# Reading mutations in a minibinder against a sulfatase-modifying factor-like domain

The binder covers a surface built mostly from loops, with a short helical stretch and a strand alongside, where exposed aromatic rings mix with asparagines and a few charges. The target is the sulfatase-modifying factor enzyme-like domain-containing protein from Candidatus Desantisbacteria bacterium CG_4_10_14_0_8_um_filter_48_22, possibly just one domain of it.

Target sequence: MINDDEWGIIKYEDSRWKSSSGYEKYPAVNITWYGANQYAKWAGKRLPTEAEWEKACRASSNTKYCCGEVESNLVEYAWNGYNSGNKTHPVGQKKPNSYGIYDMIGNAWEWCSDWYDADYYKSSPYKNPQGPDSGSLRVMRGGSWNNFTVMYRSANRYSLDPRFKWNGNSIGFRCARSSAQ

Starting binder, 74 residues: QNPQQLANVQPQDKNGRPVLLSSKALKKYKKRSRKFLKKKLKDEGVSEEEVDKDVEYYYKKYEKIYKKKEKERQ

Folding the sequences together gives this model.
């Protein structure tokens, strides 16, 4: 399950990950996919799959945005290109979704475990899909503080080289726990 | 350069720092962003009209800010 126990800009120091001072409540940004994956494993967790991320965002809805069909409600749920003041904000300052999860849209893009494939979901859906076995780009979801409104649709998918980090503090992650098997 | 930048409301340089574009450069950035978003979002069911509305609303707001800053430099 995805949860909100991930905070702040994190650093790797002394063989441990730590939040930067003053950013303990901010999304964990400025990190590569490999850094995010390593942190999640260190914490005894993992990155969510894209399917898990979308399910958590929708919180049982089928609406255009995770917060509903009406784009004017986005300001209540998301830090976006119109309201963020060109920065991230502490997590949990906007309304949560129906599952009680904050910032699933806006604030920071979020790395998922999957390799990106534009056509992966055009075939029949897989139970608990994990993405393709290989690829060159990793999946990002949710949009950041610096995107247009159209980028916050629930189904919006994006991708980036897993070695890349955006120095503008717009790409982060959250962790998922494996369910009991 | 980085396709990620064309999805961004605030233009950024290669290091992710905000950049203040001239009015001419901003219009070019707006045109590139519209084209990029229309192509990217077509398969997600986002109409060209939705993209145009979103991009135009944003750039009217930021064009006003940029014109003020440009005038202040003179």
């Amino acid at each position: 399950m995805i949860n909100d126990d991930e905070w702040g800009i994190i650093k790797y120091e002394d063989s441990r990950w730590k939040s930067s001072s003053g950013y303990e409540k901010y999304p964990a940004v400025n990190i590569t996919w490999y850094g995010a994956n390593q942190y999640a494993k260190w914490a005894g967790k993992r990155l969510p799959t894209e399917a898990e991320w979308e399910k958590a965002c929708r919180a049982s809805s089928n609406t255009k945005y995770c917060c509903g069909e009406v784009e004017s409600n986005l300001v209540e749920y998301a830090w976006n290109g119109y309201n963020s003041g060109n920065k991230t904000h502490p997590v949990g300052q906007k309304k949560p979704n129906s599952y009680g999860i904050y910032d699933m849209i806006g604030n920071a893009w979020e790395w998922c475990s999957d390799w990106y494939d534009a056509d992966y979901y055009k075939s029949s859906p897989y139970k608990n899909p994990q993405g393709p076995d290989s690829g060159s780009l990793r999946v990002m979801r949710g949009g950041s503080w610096n995107n247009f409104t159209v980028m916050y649709r629930s189904a919006n998918r994006y991708s980036l080289d897993p070695r890349f980090k955006w120095n503008g503090n717009s790409i982060g992650f959250r962790c998922a726990r494996s369910s009991a098997q | 350069q980085n396709p990620q930048q064309l999805a961004n409301v605030q233009p950024q340089d290669k290091n992710g720092r905000p950049v203040l574009l001239s009015s001419k450069a901003l219009k070019k950035y707006k045109k590139r962003s519209r084209k990029f978003l229309k192509k990217k979002l077509k398969d997600e069911g986002v109409s060209e009209e939705e993209v145009d509305k979103d991009v135009e609303y944003y750039y009217k707001k930021y064009e006003k800010i940029y014109k003020k800053k440009e005038k202040e430099r003179q």

All structures and binding changes here are computed, and none has been checked by measurement. Each variant is made from the running best and compared with it.

## 1. Position 5, first helix

For the glutamine 5 to aspartate variant, the interface is predicted to bind no differently. Gln5 rests against the target's Trp166, whereas the shorter aspartate finds no lasting partner. That contact looks dispensable, and the starting design stays.

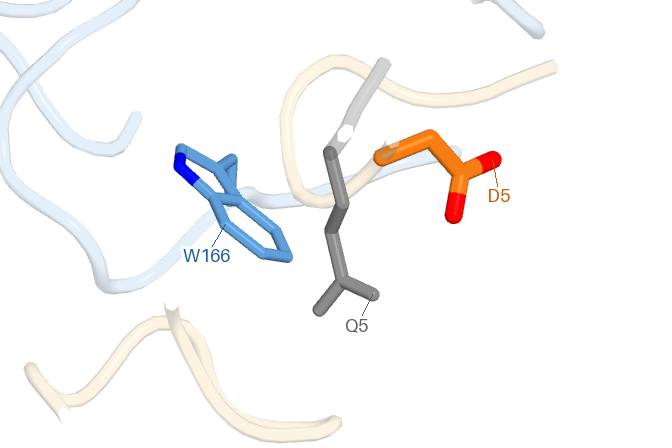
Glutamine 5 to aspartate beside target Trp166, with the old side chain gray, the new one orange and the target blue. The close-ups each come from a single predicted structure, whose polar contacts are dashed; a bond that most other predictions lack is treated as absent in the text.

## 2. Position 18, loop

Looking at proline 18 to alanine, the computed verdict is neutral. Neither residue makes steady contact with the target, and the loop apparently tolerates losing proline's rigidity. The mutation is not kept.

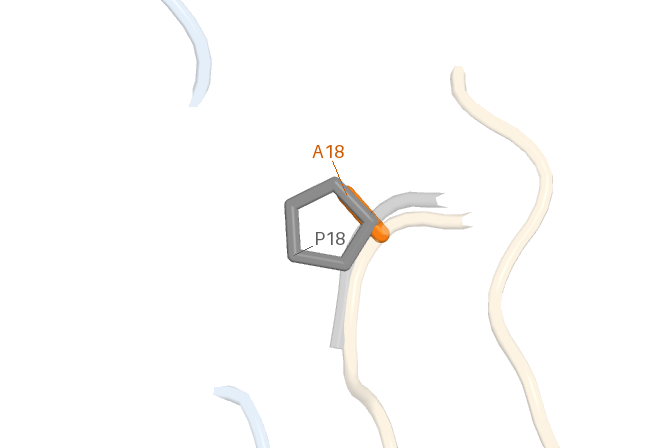
Proline 18 to alanine, with no target residue near enough to draw.

## 3. Position 9, loop

The valine 9 to histidine variant gains predicted strength over the running best. Val9 sits against the target's Gly81, Asn146, Asn147 and Phe148, hydrogen bonding only through its backbone. Histidine keeps those neighbors and adds side-chain hydrogen bonds to Asn146 and the Trp145 backbone. A ring that both packs and bonds probably suits this polar niche. His9 is carried forward.

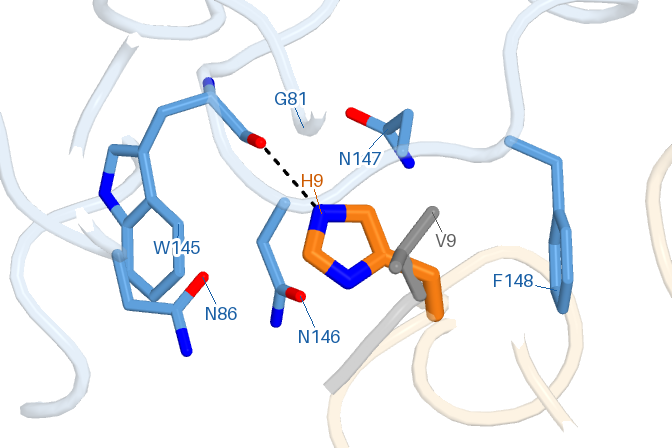
Valine 9 to histidine among target Gly81, Asn86 and Trp145 through Phe148.

## 4. Position 25, second helix

Predicted affinity is compromised for alanine 25 to aspartate, so it is dropped. Neither residue holds a target contact. Elsewhere, binder Lys61 loses its hydrogen bond to the target's Gly81 backbone, but nothing local explains the result.

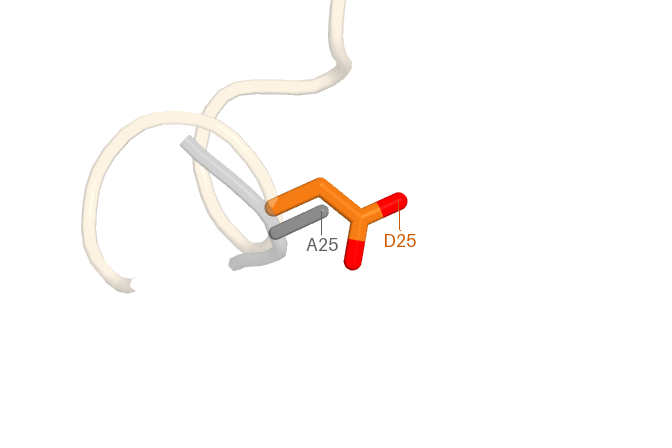
Alanine 25 to aspartate, with no target residue close enough to show.

## 5. Position 4, first helix

Glutamine 4 to glutamate seems to hurt predicted binding. Gln4 packs against the target's Tyr158, while glutamate holds it through a backbone hydrogen bond instead. Binder Gln10 also leaves target Trp145, and binder Gln12 loses its bond to Trp166. This wider loosening may be the cost, and Gln4 stays.

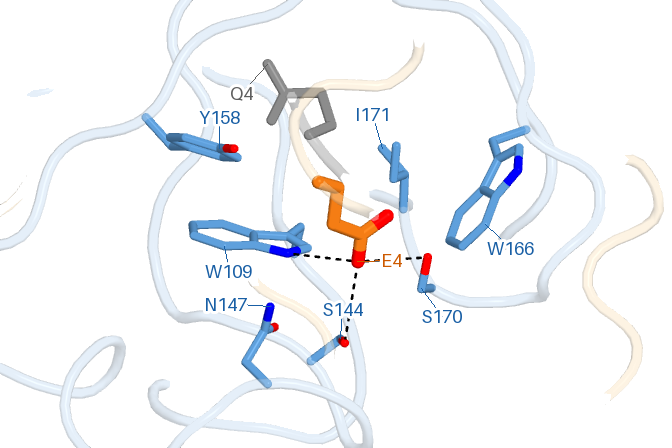
Glutamine 4 to glutamate, with target residues including Asn147, Tyr158, Trp166 and Ile171.

## 6. Positions 5, 24 and 33

With glutamine 5 to aspartate, lysine 24 to arginine and serine 33 to alanine in place, the target is predicted to be engaged worse than by the running best. Position 5 still touches target Trp166, position 33 still touches Phe148, and position 24 remains out of contact. Binder His9 and Gln10 lose their links to target Trp145, which may matter, but no single mutation can be blamed. The set is discarded.

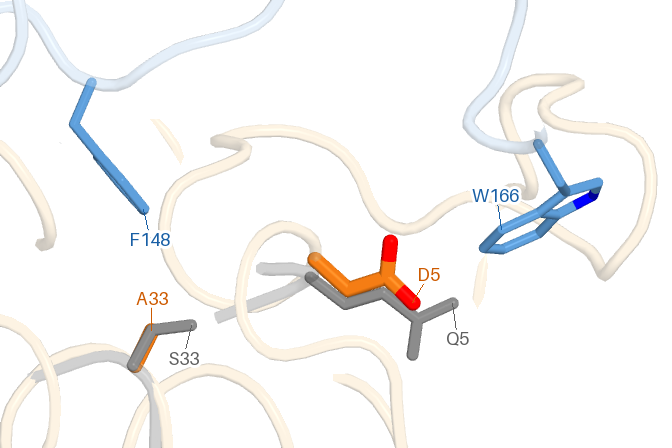
Serine 33 to alanine and glutamine 5 to aspartate, with target Phe148 and Trp166.

## 7. Positions 9, 40 and 50

The variant combining histidine 9 to tyrosine, lysine 40 to isoleucine and glutamate 50 to lysine is predicted to bind far worse and is rejected. It yields no reliable bound structure, so only the old contacts can be read: His9's network, Lys40's hydrogen bonds to target Asn156 and the Arg157 backbone, and Glu50's salt bridge to Arg153. Crowding by tyrosine or repulsion between Lys50 and Arg153 is plausible, but neither is isolated.

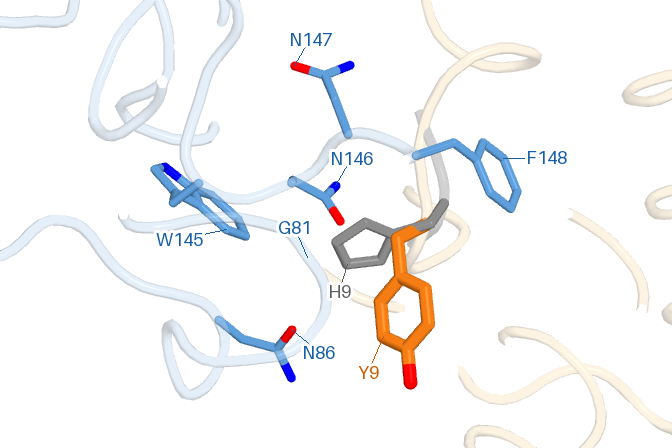
Histidine 9 to tyrosine, with target Gly81, Asn86 and Trp145 through Phe148.

## 8. Position 54, third helix

Looking at aspartate 54 to asparagine, the predicted verdict is strongly unfavorable. Asp54 hydrogen bonds to the backbone of target Thr149 and Val150, in the short helix. Asparagine still bonds to Thr149 but loses the Val150 bond and the packing against Phe148. A carboxylate is well suited to exposed backbone NH groups, and a neutral amide probably substitutes poorly despite its similar shape. Asp54 stays.

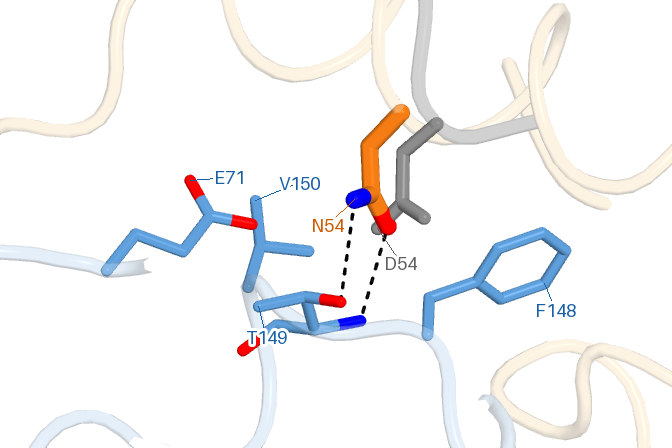
Aspartate 54 to asparagine near target Glu71, Phe148, Thr149 and Val150.

## 9. Position 62, third helix

The tyrosine 62 to asparagine variant loses predicted strength against the running best and is set aside. Tyr62 only grazes the target's Asn86, and asparagine has no steady partner. Binder His9 and Gln10 again lose links to target Trp145, so the tyrosine may help support their loop.

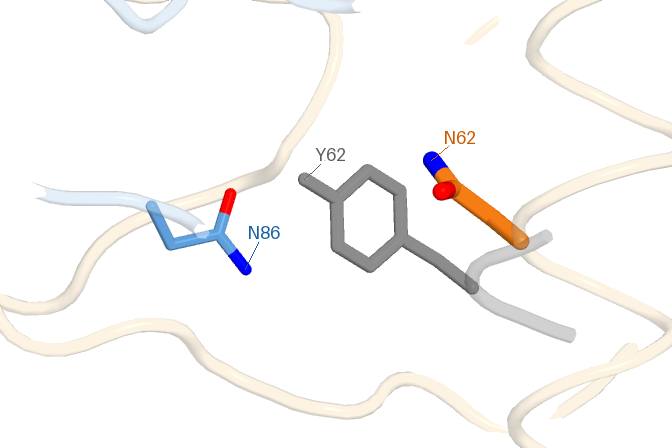
Tyrosine 62 to asparagine beside target Asn86.

## 10. Position 30, second helix

Predicted affinity is improved for lysine 30 to leucine. Lys30 has no stable target contact, but leucine packs against the target's Phe148, joining binder Ser33, Leu37, Val55 and Tyr58 around that ring. Covering more of this hydrophobic side chain is the likely benefit. Leu30 joins His9 in the running best.

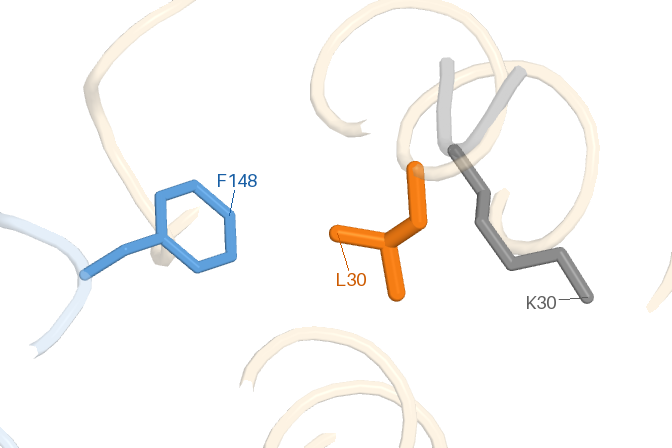
Lysine 30 to leucine beside target Phe148.

## 11. Position 4, first helix

Glutamine 4 to aspartate seems not to matter for predicted binding, and is not adopted. Gln4 now touches target Tyr158 and Ile171, and aspartate gives up both. Glutamate hurt in an earlier background, but this result suggests that neither negative charge nor lost packing here is always costly.

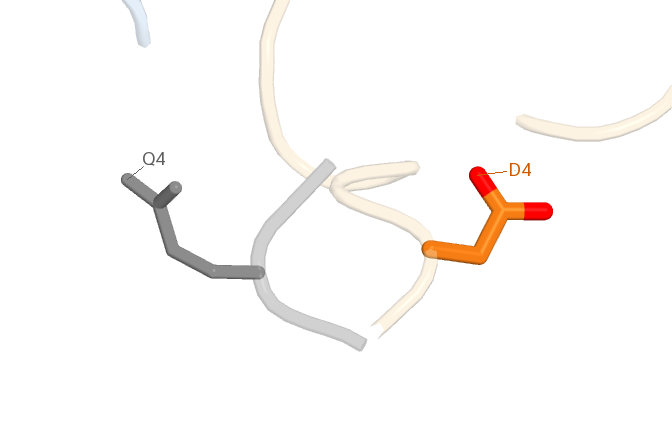
Glutamine 4 to aspartate, with the old binder overlaid on the new pose and no target residue near enough to draw.

## 12. Position 12, loop

With glutamine 12 to arginine in place, the modelled target is engaged worse than by the running best. Gln12 packs against and hydrogen bonds to the target's Trp166. The longer arginine lies against Trp145 and Gly168 instead, and binder His9 loses its Trp145 packing. Arginine may be disturbing that neighbor, so Gln12 stays.

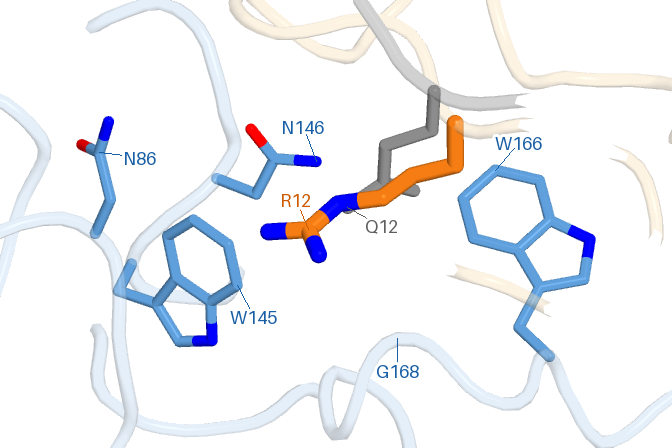
Glutamine 12 to arginine among target Asn86, Trp145, Asn146, Trp166 and Gly168.

## 13. Positions 25, 44 and 55

For the variant with alanine 25 to aspartate, glutamate 44 to aspartate and valine 55 to phenylalanine, the interface is predicted to bind better. Asp25 stays off the target, and loop position 44 trades a backbone hydrogen bond to target Arg153 for a glancing contact. In the third helix, Phe55 meets target Phe148 as valine did, but with an aromatic ring. Salt bridges also form from binder Glu50 to target Lys64 and from binder Lys53 to target Glu71.

Phe55 is a tempting explanation, especially as Asp25 alone was unfavorable earlier, but credit cannot be assigned. All three are carried forward.

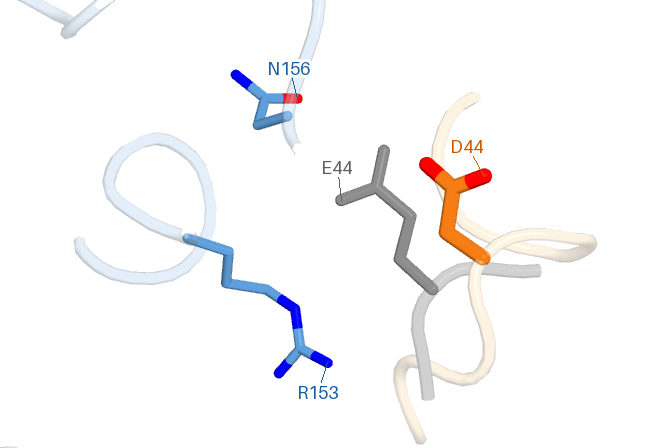
Glutamate 44 to aspartate near target Arg153 and Asn156.

## 14. Positions 6, 17 and 61

Looking at leucine 6 to glutamine, arginine 17 to lysine and lysine 61 to asparagine together, the computed verdict is strongly unfavorable. Position 6 loses a faint contact with target Phe148, and position 17 swaps a light touch on Asn167 for one on Asn86. Lys61 hydrogen bonds to target Asn86 and the Gly81 backbone, while the shorter asparagine holds neither. The whole binder shifts, so Lys61's loss is only a suspect. None is kept.

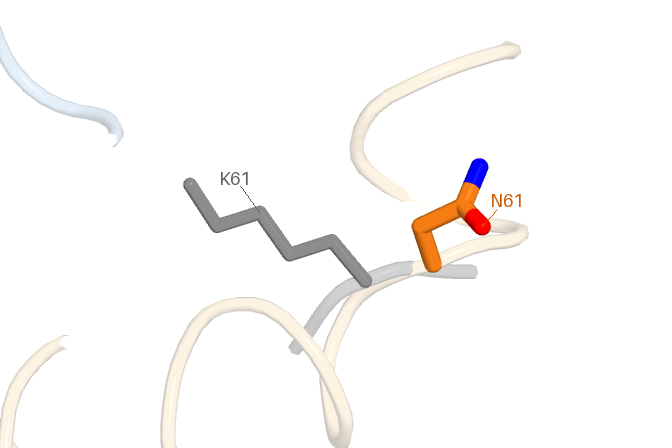
Lysine 61 to asparagine, with the old binder overlaid on the new pose and no target residue close enough to show.

## 15. Position 9, loop

The histidine 9 to glycine variant loses predicted strength against the running best. Glycine keeps the backbone hydrogen bonds to target Asn146 but gives up histidine's packing and side-chain bonds. Together with the valine comparison, this suggests the imidazole itself contributes. His9 stays.

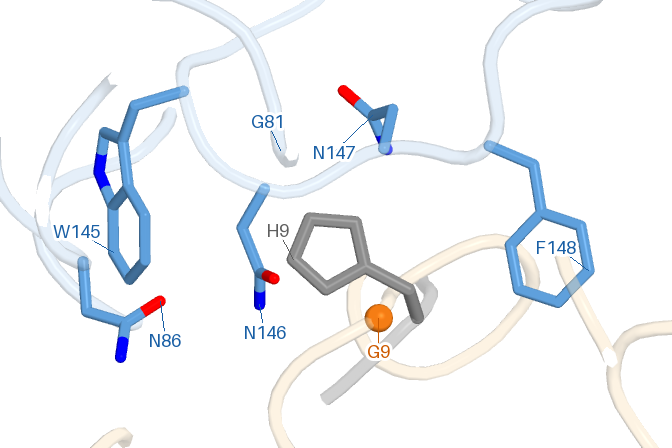
Histidine 9 to glycine among target Gly81, Asn86 and Trp145 through Phe148.

## 16. Position 40, second helix

Predicted affinity is essentially unaltered for lysine 40 to phenylalanine. Both pack against target Met151 and Tyr158, but the ring cannot make lysine's hydrogen bonds to Asn156 and the Arg157 backbone. Those bonds may be worth little, or the ring's packing may offset them. Lys40 stays.

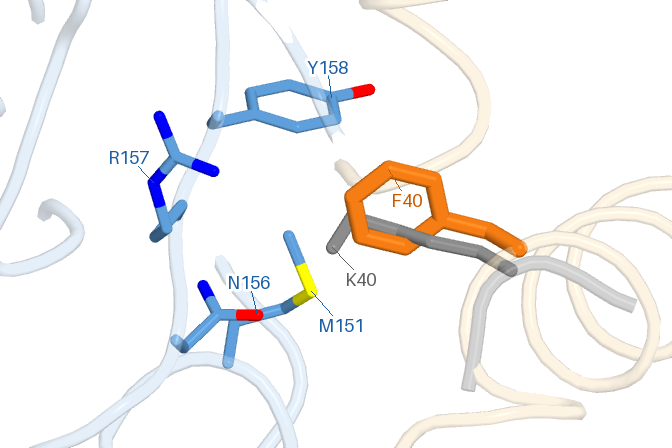
Lysine 40 to phenylalanine beside target Met151, Asn156, Arg157 and Tyr158.

## The overall best and what this target wants

Variant 13 is the overall best, carrying His9, Asp25, Leu30, Asp44 and Phe55. It is predicted to bind far better than the start, with a confidently modelled interface.

Final sequence: QNPQQLANHQPQDKNGRPVLLSSKDLKKYLKRSRKFLKKKLKDDGVSEEEVDKDFEYYYKKYEKIYKKKEKERQ

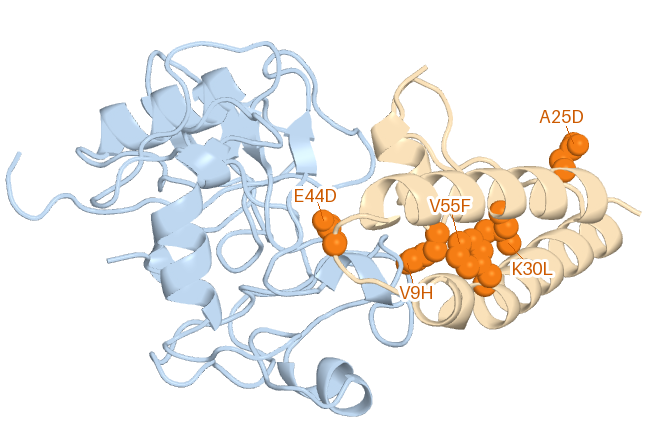
The final complex, with the target pale blue, the binder pale orange and side chains that differ from the start as orange spheres.

The predictions favor a binder that surrounds the target's Phe148 with hydrophobic side chains and satisfies the polar groups on either side. Single mutations support leucine at binder position 30 against the ring, histidine at 9 bonding to target Trp145 and Asn146, and aspartate at 54 facing the Thr149 backbone. Phe55 and Lys61 fit this picture, as does Glu50 opposite target Lys64 and Arg153, but each was changed only in combination.

The predictions also favor keeping binder Gln12 and Tyr62, while position 18 tolerates alanine and position 40 accepts either lysine or phenylalanine. Above all, they argue against neutralizing Asp54, stripping the side chain from position 9, or loosening that loop's hold on the target's Trp145.